The target is an acetyltransferase of the GNAT family.

Target sequence: MYTDKDLTIRPVTEEDLYALWTLTYKEEAPEWKQWDAPYYEHKTLSFDDYLKEKEKRIGQDDFWIIEVEGKVIGSVSYYWEHKPSQWLEMGIAIYDSGYWSGGYGTRALRLWITHLFNTLPLVRVGFTTWSGNQRMMKVGEKLGMTLEARLRKCRYYNGKYYDSIRMGLLREEWSRHVL

Starting binder, a 94-residue minibinder: RSARARAFLALLERLRQAERDGASDDELRRLIDQVVDAFQPLRLDYPWLSFGEPISFGGRGFPFNNFPDNIRAYFKDGELDKYLSNAIDAVRIL

Folding the sequences together gives this model.
Amino acid sequence: MYTDKDLTIRPVTEEDLYALWTLTYKEEAPEWKQWDAPYYEHKTLSFDDYLKEKEKRIGQDDFWIIEVEGKVIGSVSYYWEHKPSQWLEMGIAIYDSGYWSGGYGTRALRLWITHLFNTLPLVRVGFTTWSGNQRMMKVGEKLGMTLEARLRKCRYYNGKYYDSIRMGLLREEWSRHVL
Amino acid sequence: RSARARAFLALLERLRQAERDGASDDELRRLIDQVVDAFQPLRLDYPWLSFGEPISFGGRGFPFNNFPDNIRAYFKDGELDKYLSNAIDAVRIL
């Protein structure tokens, strides 16, 4: 686990499951979904169905919670874009809108990048977002990430076309920045 | 969900069960080949499965980016059960 003042990132425990489910799969239209790939459908799960896969959520290396003063507010994650090349994509969500300002996203993702570079033989990290999520693009900029792709008008949402955005960071860039 | 997606889901579940039952590496590789072969036509019904899915939210990203290479890497690294569970969940949502 990693801590920056009042913010901690750590693996999921069984005690987190109800809070996580409440923030994510309980609601058809959670407020955070309008920023997190809203051009894709959000599905609900019952708590019982959520619990069927609890062993795949607890203690996993690719999905950690973001906790502020003991309160679960979000998550950090990754998935492999191409595992043989050690190319992953990071994810971050702040589910609690009270924490959308104040730099929590940047602080959480900084800890996550540090963890990933310390524990995996990565040459890079990155994430995909969309041009409607200015906040996430700013997070990438603050972390010293490079805009690597802008796929124009490939995301349709609320009657408008937006761009797909990829940002990336090389290990040598992170080592210079952090050190 | 399409008939291809139902067939693909059945193959994923069969592979996961075979691993949990202690099937040999050769048998698991054969089942992986069948799963990989079933993935290609699935893109006719769900074209977005071929593209890198951007962001995980409340969960993980979609597991189908570079699916043939990724599933084999998860198998080689001893992480196949976790990967299959994610893939099964993703197909069930279709």
């Amino acid at each position: 686990m990693y801590t920056d003042k009042d913010l901690t990132i750590r693996p999921v425990t069984e005690e987190d499951l109800y809070a996580l489910w409440t923030l994510t799969y309980k609601e058809e239209a959670p407020e955070w979904k309008q920023w997190d790939a809203p051009y894709y459908e959000h599905k609900t799960l019952s708590f019982d169905d959520y619990l069927k896969e609890k062993e795949k959520r607890i203690g996993q290396d690719d999905f950690w919670i973001i906790e502020v003063e003991g309160k679960v507010i979000g998550s950090v994650s990754y998935y492999w874009e191409h595992k043989p090349s050690q190319w992953l994509e990071m994810g971050i969500a702040i589910y609690d809108s009270g924490y959308w300002s104040g730099g929590y996203g940047t602080r959480a993702l900084r800890l996550w990048i540090t963890h990933l570079f310390n524990t995996l033989p990565l040459v890079r990290v990155g994430f995909t977002t969309w041009s409607g999520n200015q906040r996430m693009m700013k997070v990438g900029e603050k972390l010293g990430m490079t805009l690597e792709a802008r796929l124009r008008k490939c995301r349709y949402y609320n009657g408008k076309y937006y761009d797909s955005i990829r940002m990336g960071l090389l290990r040598e860039e992170w080592s210079r920045h952090v050190l | 969900r399409s008939a291809r997606a139902r067939a693909f889901l059945a193959l994923l579940e069969r592979l996961r069960q075979a691993e949990r039952d202690g099937a040999s590496d050769d048998e698991l590789r054969r089942l992986i080949d069948q799963v990989v072969d079933a993935f290609q036509p699935l893109r006719l019904d769900y074209p977005w499965l071929s593209f890198g899915e951007p962001i995980s939210f409340g969960g993980r990203g979609f597991p189908f980016n570079n699916f043939p290479d990724n599933i084999r890497a998860y198998f080689k690294d001893g992480e196949l059960d976790k990967y299959l569970s994610n893939a099964i969940d993703a197909v069930r949502i279709l």

Everything said here about structure and binding comes from computer prediction, so treat it as reasonable guesswork, not as something measured at the bench.

The first mutant is A73Q, on the binder's helix 4, and it ranks about level with the starting design, which stays the running best. A73 sits against the target's K83 and P84, and Q73 rests on the same pair. The backbone of the binder's G52 also picks up an H-bond to the target's Y79. The longer polar side chain seems to be tolerated here, probably because it keeps the same two neighbours.

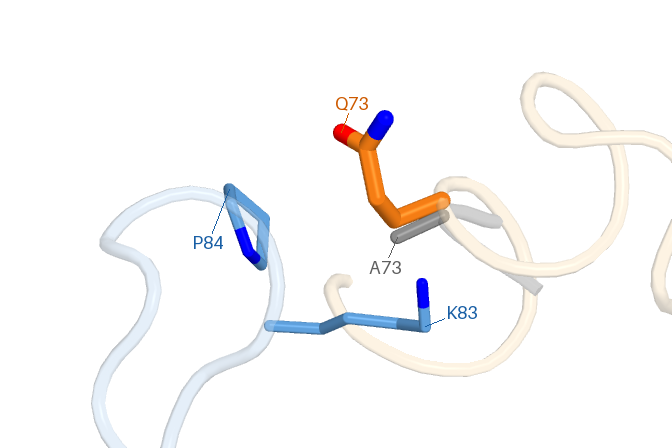
Close-up of A73Q, with the old side chain in gray, the new one in orange and the target's K83 and P84 in blue. Each close-up shows one of several predicted models, with close polar atoms joined by dashes; the text counts only contacts that most of the models share.

Next is R60Q, on strand 2 of the binder. It scores about the same as the running best, so R60 stays. The arginine forms a salt bridge with the target's D62. Glutamine has no charge to do that with, and lies against the target's F63 instead, while the backbone of the binder's G58 gains an H-bond to the target's S75. The new contacts may roughly offset the lost charge pair.

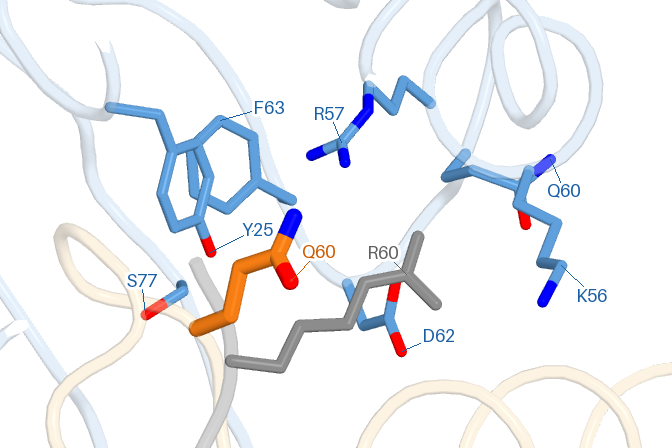
Close-up of R60Q beside the target's K56, D62 and F63.

R92Y changes a residue on helix 5, and it ranks far below the running best, so it is dropped. R92 has no steady contact with the target to begin with. For Y92 the model gives no pose it can stand behind, so there are no new contacts worth reading. The contacts can't explain this large predicted loss; all that is certain is that a positive charge was traded for an aromatic ring.

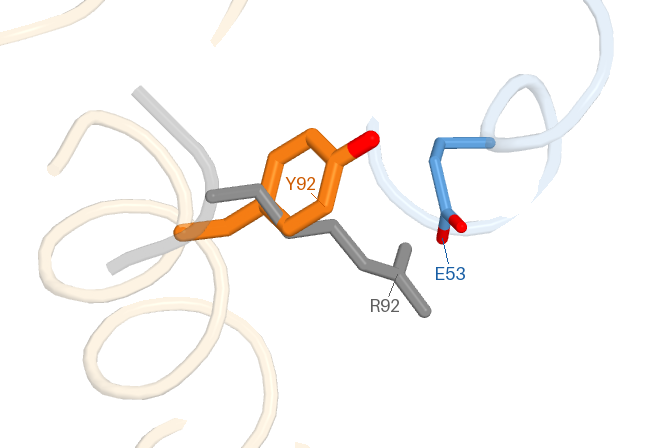
Close-up of R92Y, with the mutant laid onto the earlier design's pose and the target's E53 drawn.

The R16L swap is on helix 1. Predicted affinity is about unchanged, and the running best stays as it was. R16 lies close to the target's K56, positive near positive, and L16 has no steady contact at all. Losing that repulsion might have been expected to help, but the binder's R60 now comes close to K56, so a like-charge pairing remains.

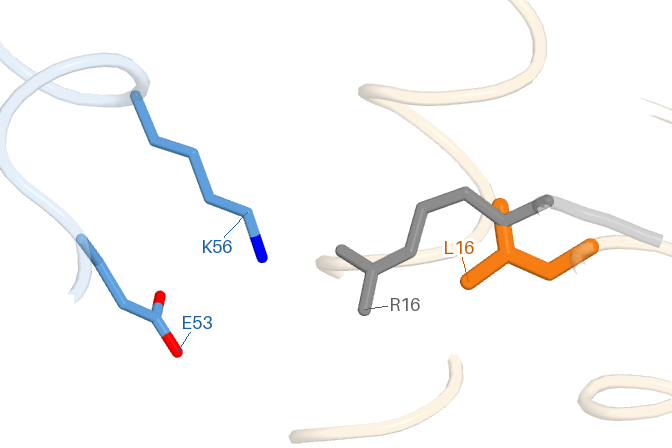
Close-up of R16L near the target's E53 and K56.

P54H is in a loop, and it too ranks level with the running best, so the proline is kept. P54 rests on the target's T128. H54 moves over to the target's Y79 and adds an H-bond to E81, while the binder's I55 reaches the target's A37. One set of modest contacts seems to have been exchanged for another.

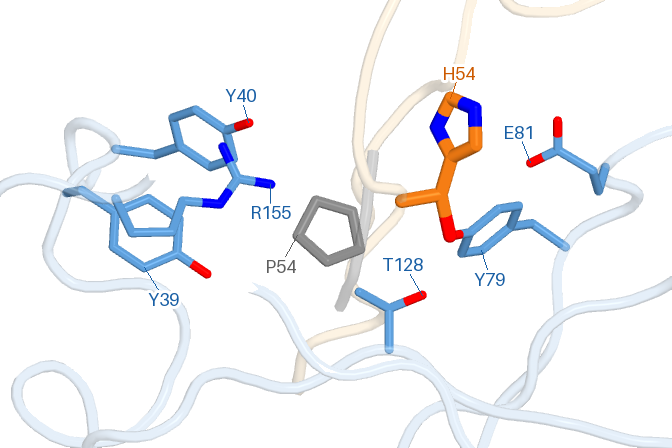
Close-up of P54H among target residues including Y79, E81 and T128.

W48E, on helix 3, scores far above the running best and replaces it. Neither W48 nor E48 has a steady contact with the target. Elsewhere, the binder's R16 now forms a salt bridge with the target's E53, and P63 settles on Y79. On the other side, N65 no longer rests on the target's E81, and D89 is no longer close to the like-charged E53. These shifts look too mixed to account for so large a predicted gain. The benefit may come through the binder itself, but the contacts don't show how.

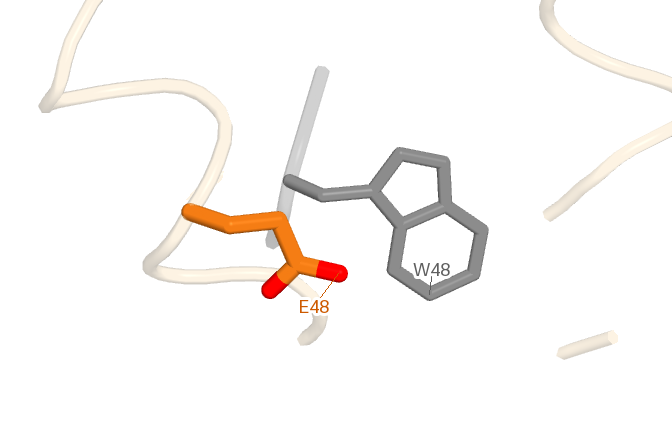
Close-up of W48E, where no target residue is close enough to be drawn.

E53A, in a binder loop, is tried on that new background and ranks far worse, so it goes no further. The binder's E53 lies against the target's R155 and forms a salt bridge with it. A53 has no charge, touches Y40 instead, and the whole pose shifts. The salt bridge from R16 to the target's own E53 goes too, along with contacts to Y40 and Y95, though N65 and N66 gain contacts with E81. Losing the negative charge opposite R155 is the likeliest reason.

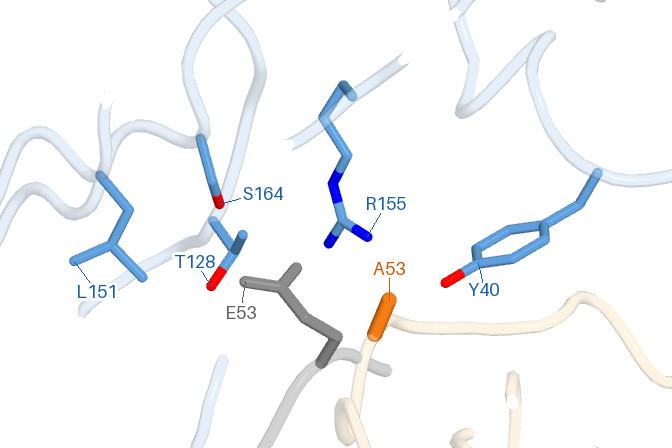
Close-up of E53A near target residues including Y40, R155 and S164.

With F62V, on strand 2, predicted affinity decreases, and the running best is unchanged. Position 62 has no steady target contact before or after. The binder's N66 gains a side-chain H-bond to the target's E81, while R16 loses its salt bridge with E53. Valine is smaller than phenylalanine, so the binder may be less well filled around this position, but the interface doesn't settle it.

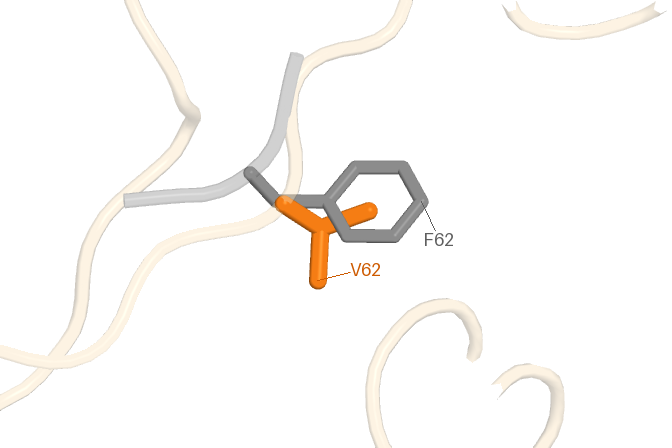
Close-up of F62V, where no target residue is close enough to be drawn.

Y74L, on helix 4, ranks higher than the running best and is carried forward. Y74 and L74 both sit on the target's W80 and K83, so the local partners don't change. Further away, the binder's R20 gains a salt bridge with the target's E53, K82 settles on D62 and I93 on Y40, while G59 loses a backbone H-bond to S77. A smaller side chain with no hydroxyl may suit this patch better, though the distant changes could matter as much.

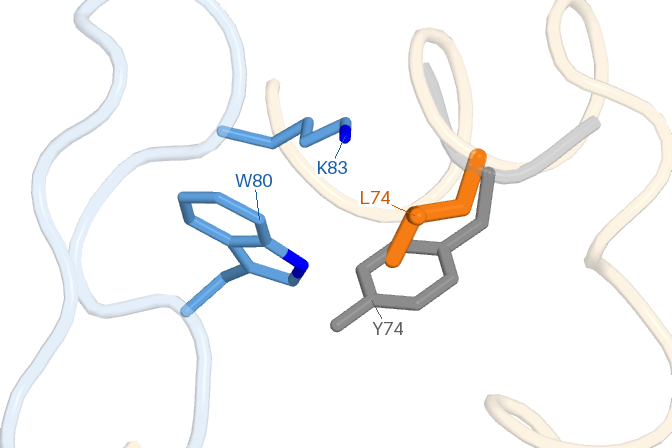
Close-up of Y74L against the target's W80 and K83.

P63V, in a binder loop, brings another predicted gain and becomes the running best. P63 touches the target's Y79; V63 touches both Y79 and E81. The cost is an H-bond from the side chain of N70 to the backbone of W80. The broader contact made by a small hydrophobic side chain is a plausible reason for the improvement.

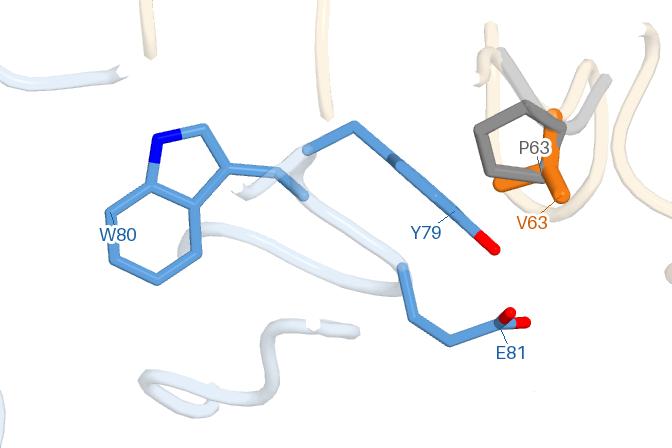
Close-up of P63V near the target's Y79, W80 and E81.

I93N is near the end of helix 5. This mutant scores far below the running best, and I93 stays. The isoleucine rests on the target's Y40 and K43, whereas N93 makes only slight contact with K43 and the pose shifts. The binder also loses the salt bridge from R20 to the target's E53, the backbone H-bond from F51 to R166, and the contact between I55 and Y40. Putting a polar side chain where a greasy one was buried against Y40 probably starts the trouble.

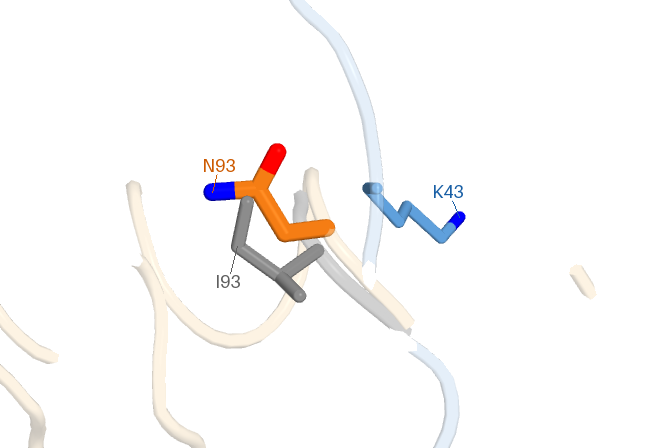
Close-up of I93N, with the old binder laid onto the new pose and the target's K43 drawn.

The F51Y swap, on helix 3, leaves the ranking about where it was, so F51 is kept. The backbone at F51 makes an H-bond to the target's R166; with Y51 only a light touch on R166 is left. The added hydroxyl brings no steady contact of its own, and the lost H-bond doesn't seem to cost much.

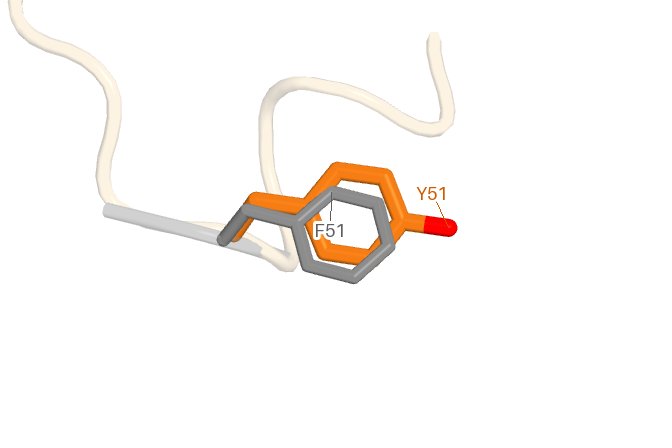
Close-up of F51Y, where no target residue is close enough to be drawn.

F57W, on strand 1, is also about even with the running best, which stands. Both the old ring and the larger new one only graze the target's Y25. Yet the salt bridges from R16 and R20 to the target's E53 both disappear. That the ranking holds anyway suggests those two bridges are not decisive in the prediction.

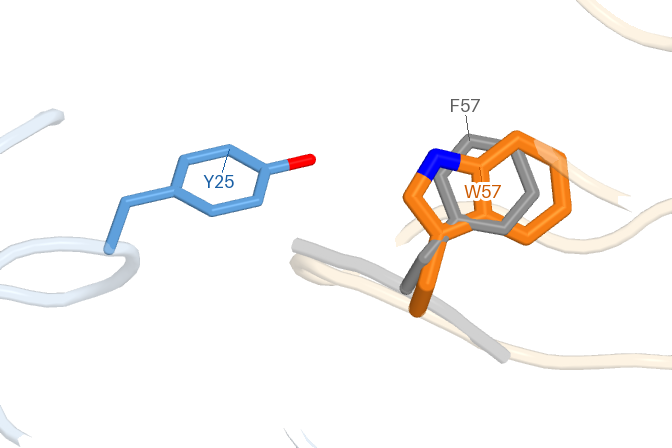
Close-up of F57W near the target's Y25.

E53D returns to the binder loop position tried earlier as alanine. Its predicted affinity is about equal to the running best's, so the glutamate remains. D53 keeps every listed contact: the salt bridges with the target's R155 and R166, the H-bond to S164, and the packing against R155. Aspartate is shorter but carries the same negative charge, which is probably what counts.

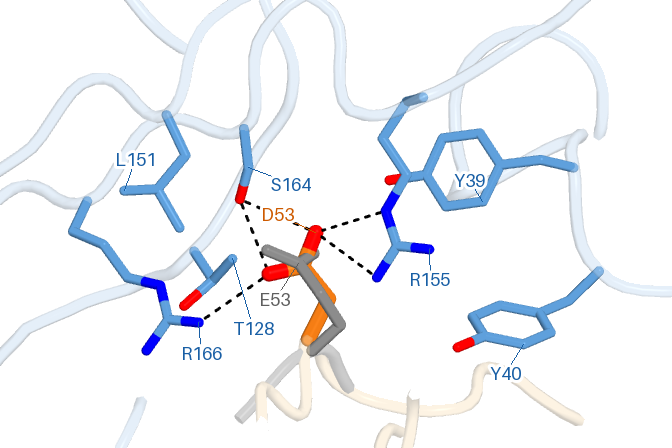
Close-up of E53D near target residues including R155, S164 and R166.

V63L tries a larger hydrophobic residue at loop position 63, and it neither gains nor loses ground, so V63 stays. L63 still touches the target's Y79 and E81 and reaches E89 as well, but the backbone H-bond from F51 to R166 is lost. The extra bulk seems to buy nothing clear.

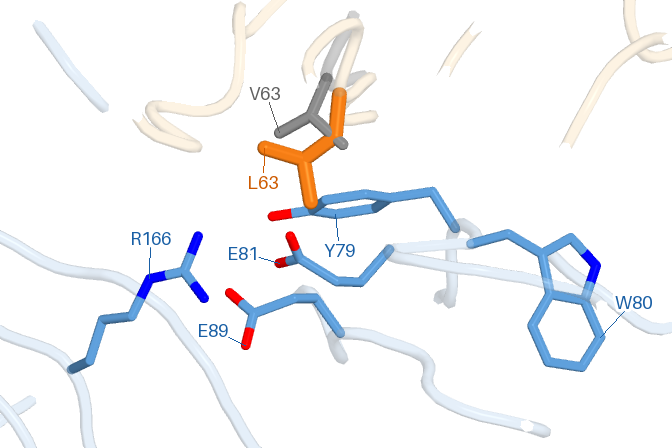
Close-up of V63L near target residues including Y79, E81 and E89.

A73G, back on helix 4, ranks lower than the running best and is set aside. A73 rests on the target's K83 and P84, and G73 has no steady contact with either. With no side chain, glycine can't fill that spot, and it also tends to loosen helices; either could explain the predicted loss.

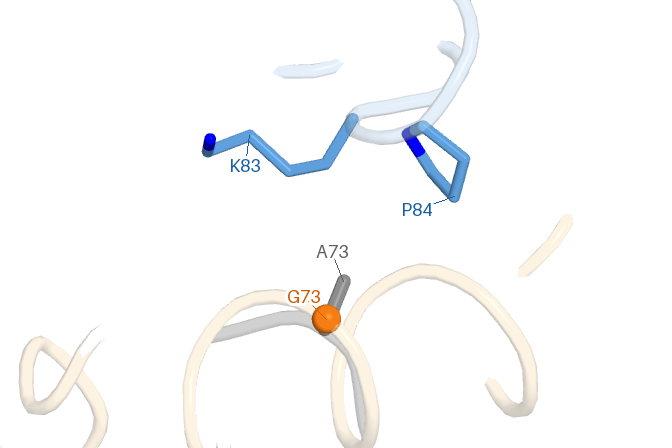
Close-up of A73G near the target's K83 and P84.

G61L, on strand 2, scores on a par with the running best, so the glycine is kept. G61 only brushes the target's Y79, while L61 sits firmly against it. The added hydrophobic contact doesn't translate into a predicted gain, and the contacts don't say why.

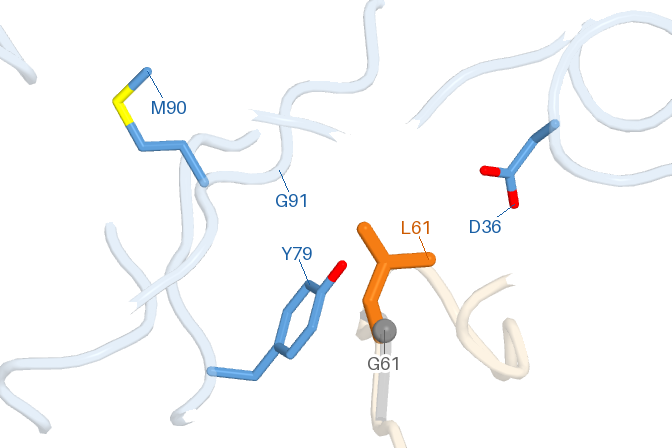
Close-up of G61L near target residues including D36 and Y79.

The overall best is therefore the starting design with W48E, Y74L and P63V, and it ranks far above the start.

Final binder: RSARARAFLALLERLRQAERDGASDDELRRLIDQVVDAFQPLRLDYPELSFGEPISFGGRGFVFNNFPDNIRALFKDGELDKYLSNAIDAVRIL

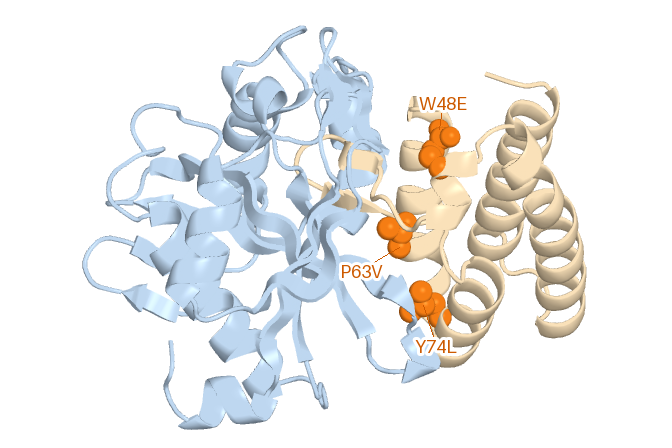
The whole final complex, with the target in pale blue, the binder in pale orange and the side chains that differ from the start as orange spheres.

So what does this target want from a binder? The predictions favor a negative side chain at binder position 53, facing the target's R155 and R166: glutamate and aspartate rank alike, and alanine falls far behind. They also favor a hydrophobic residue at 93, against Y40 and K43, where asparagine does badly.

Around the target's Y79 to P84, small or medium side chains do well. Position 63 prefers valine to proline, with leucine no better. Leucine beats tyrosine at 74. Position 73 needs some side chain on K83 and P84: alanine serves, glutamine matched it in the starting design, and glycine is worse. N65, N66, D69, N70 and D77 also hold this stretch in the final model, but none was varied, so their importance is only inferred.

The charge pairs at the edge look more forgiving. R60Q and R16L each made little difference in the starting design, and F57W lost both arginine bridges to the target's E53 without dropping.

Finally, look beyond direct contacts. Glutamate at 48 is strongly favored over tryptophan, while R92Y and F62V are best avoided, though none of these positions steadily touches the target. Those three preferences are worth keeping, but the contacts don't explain them.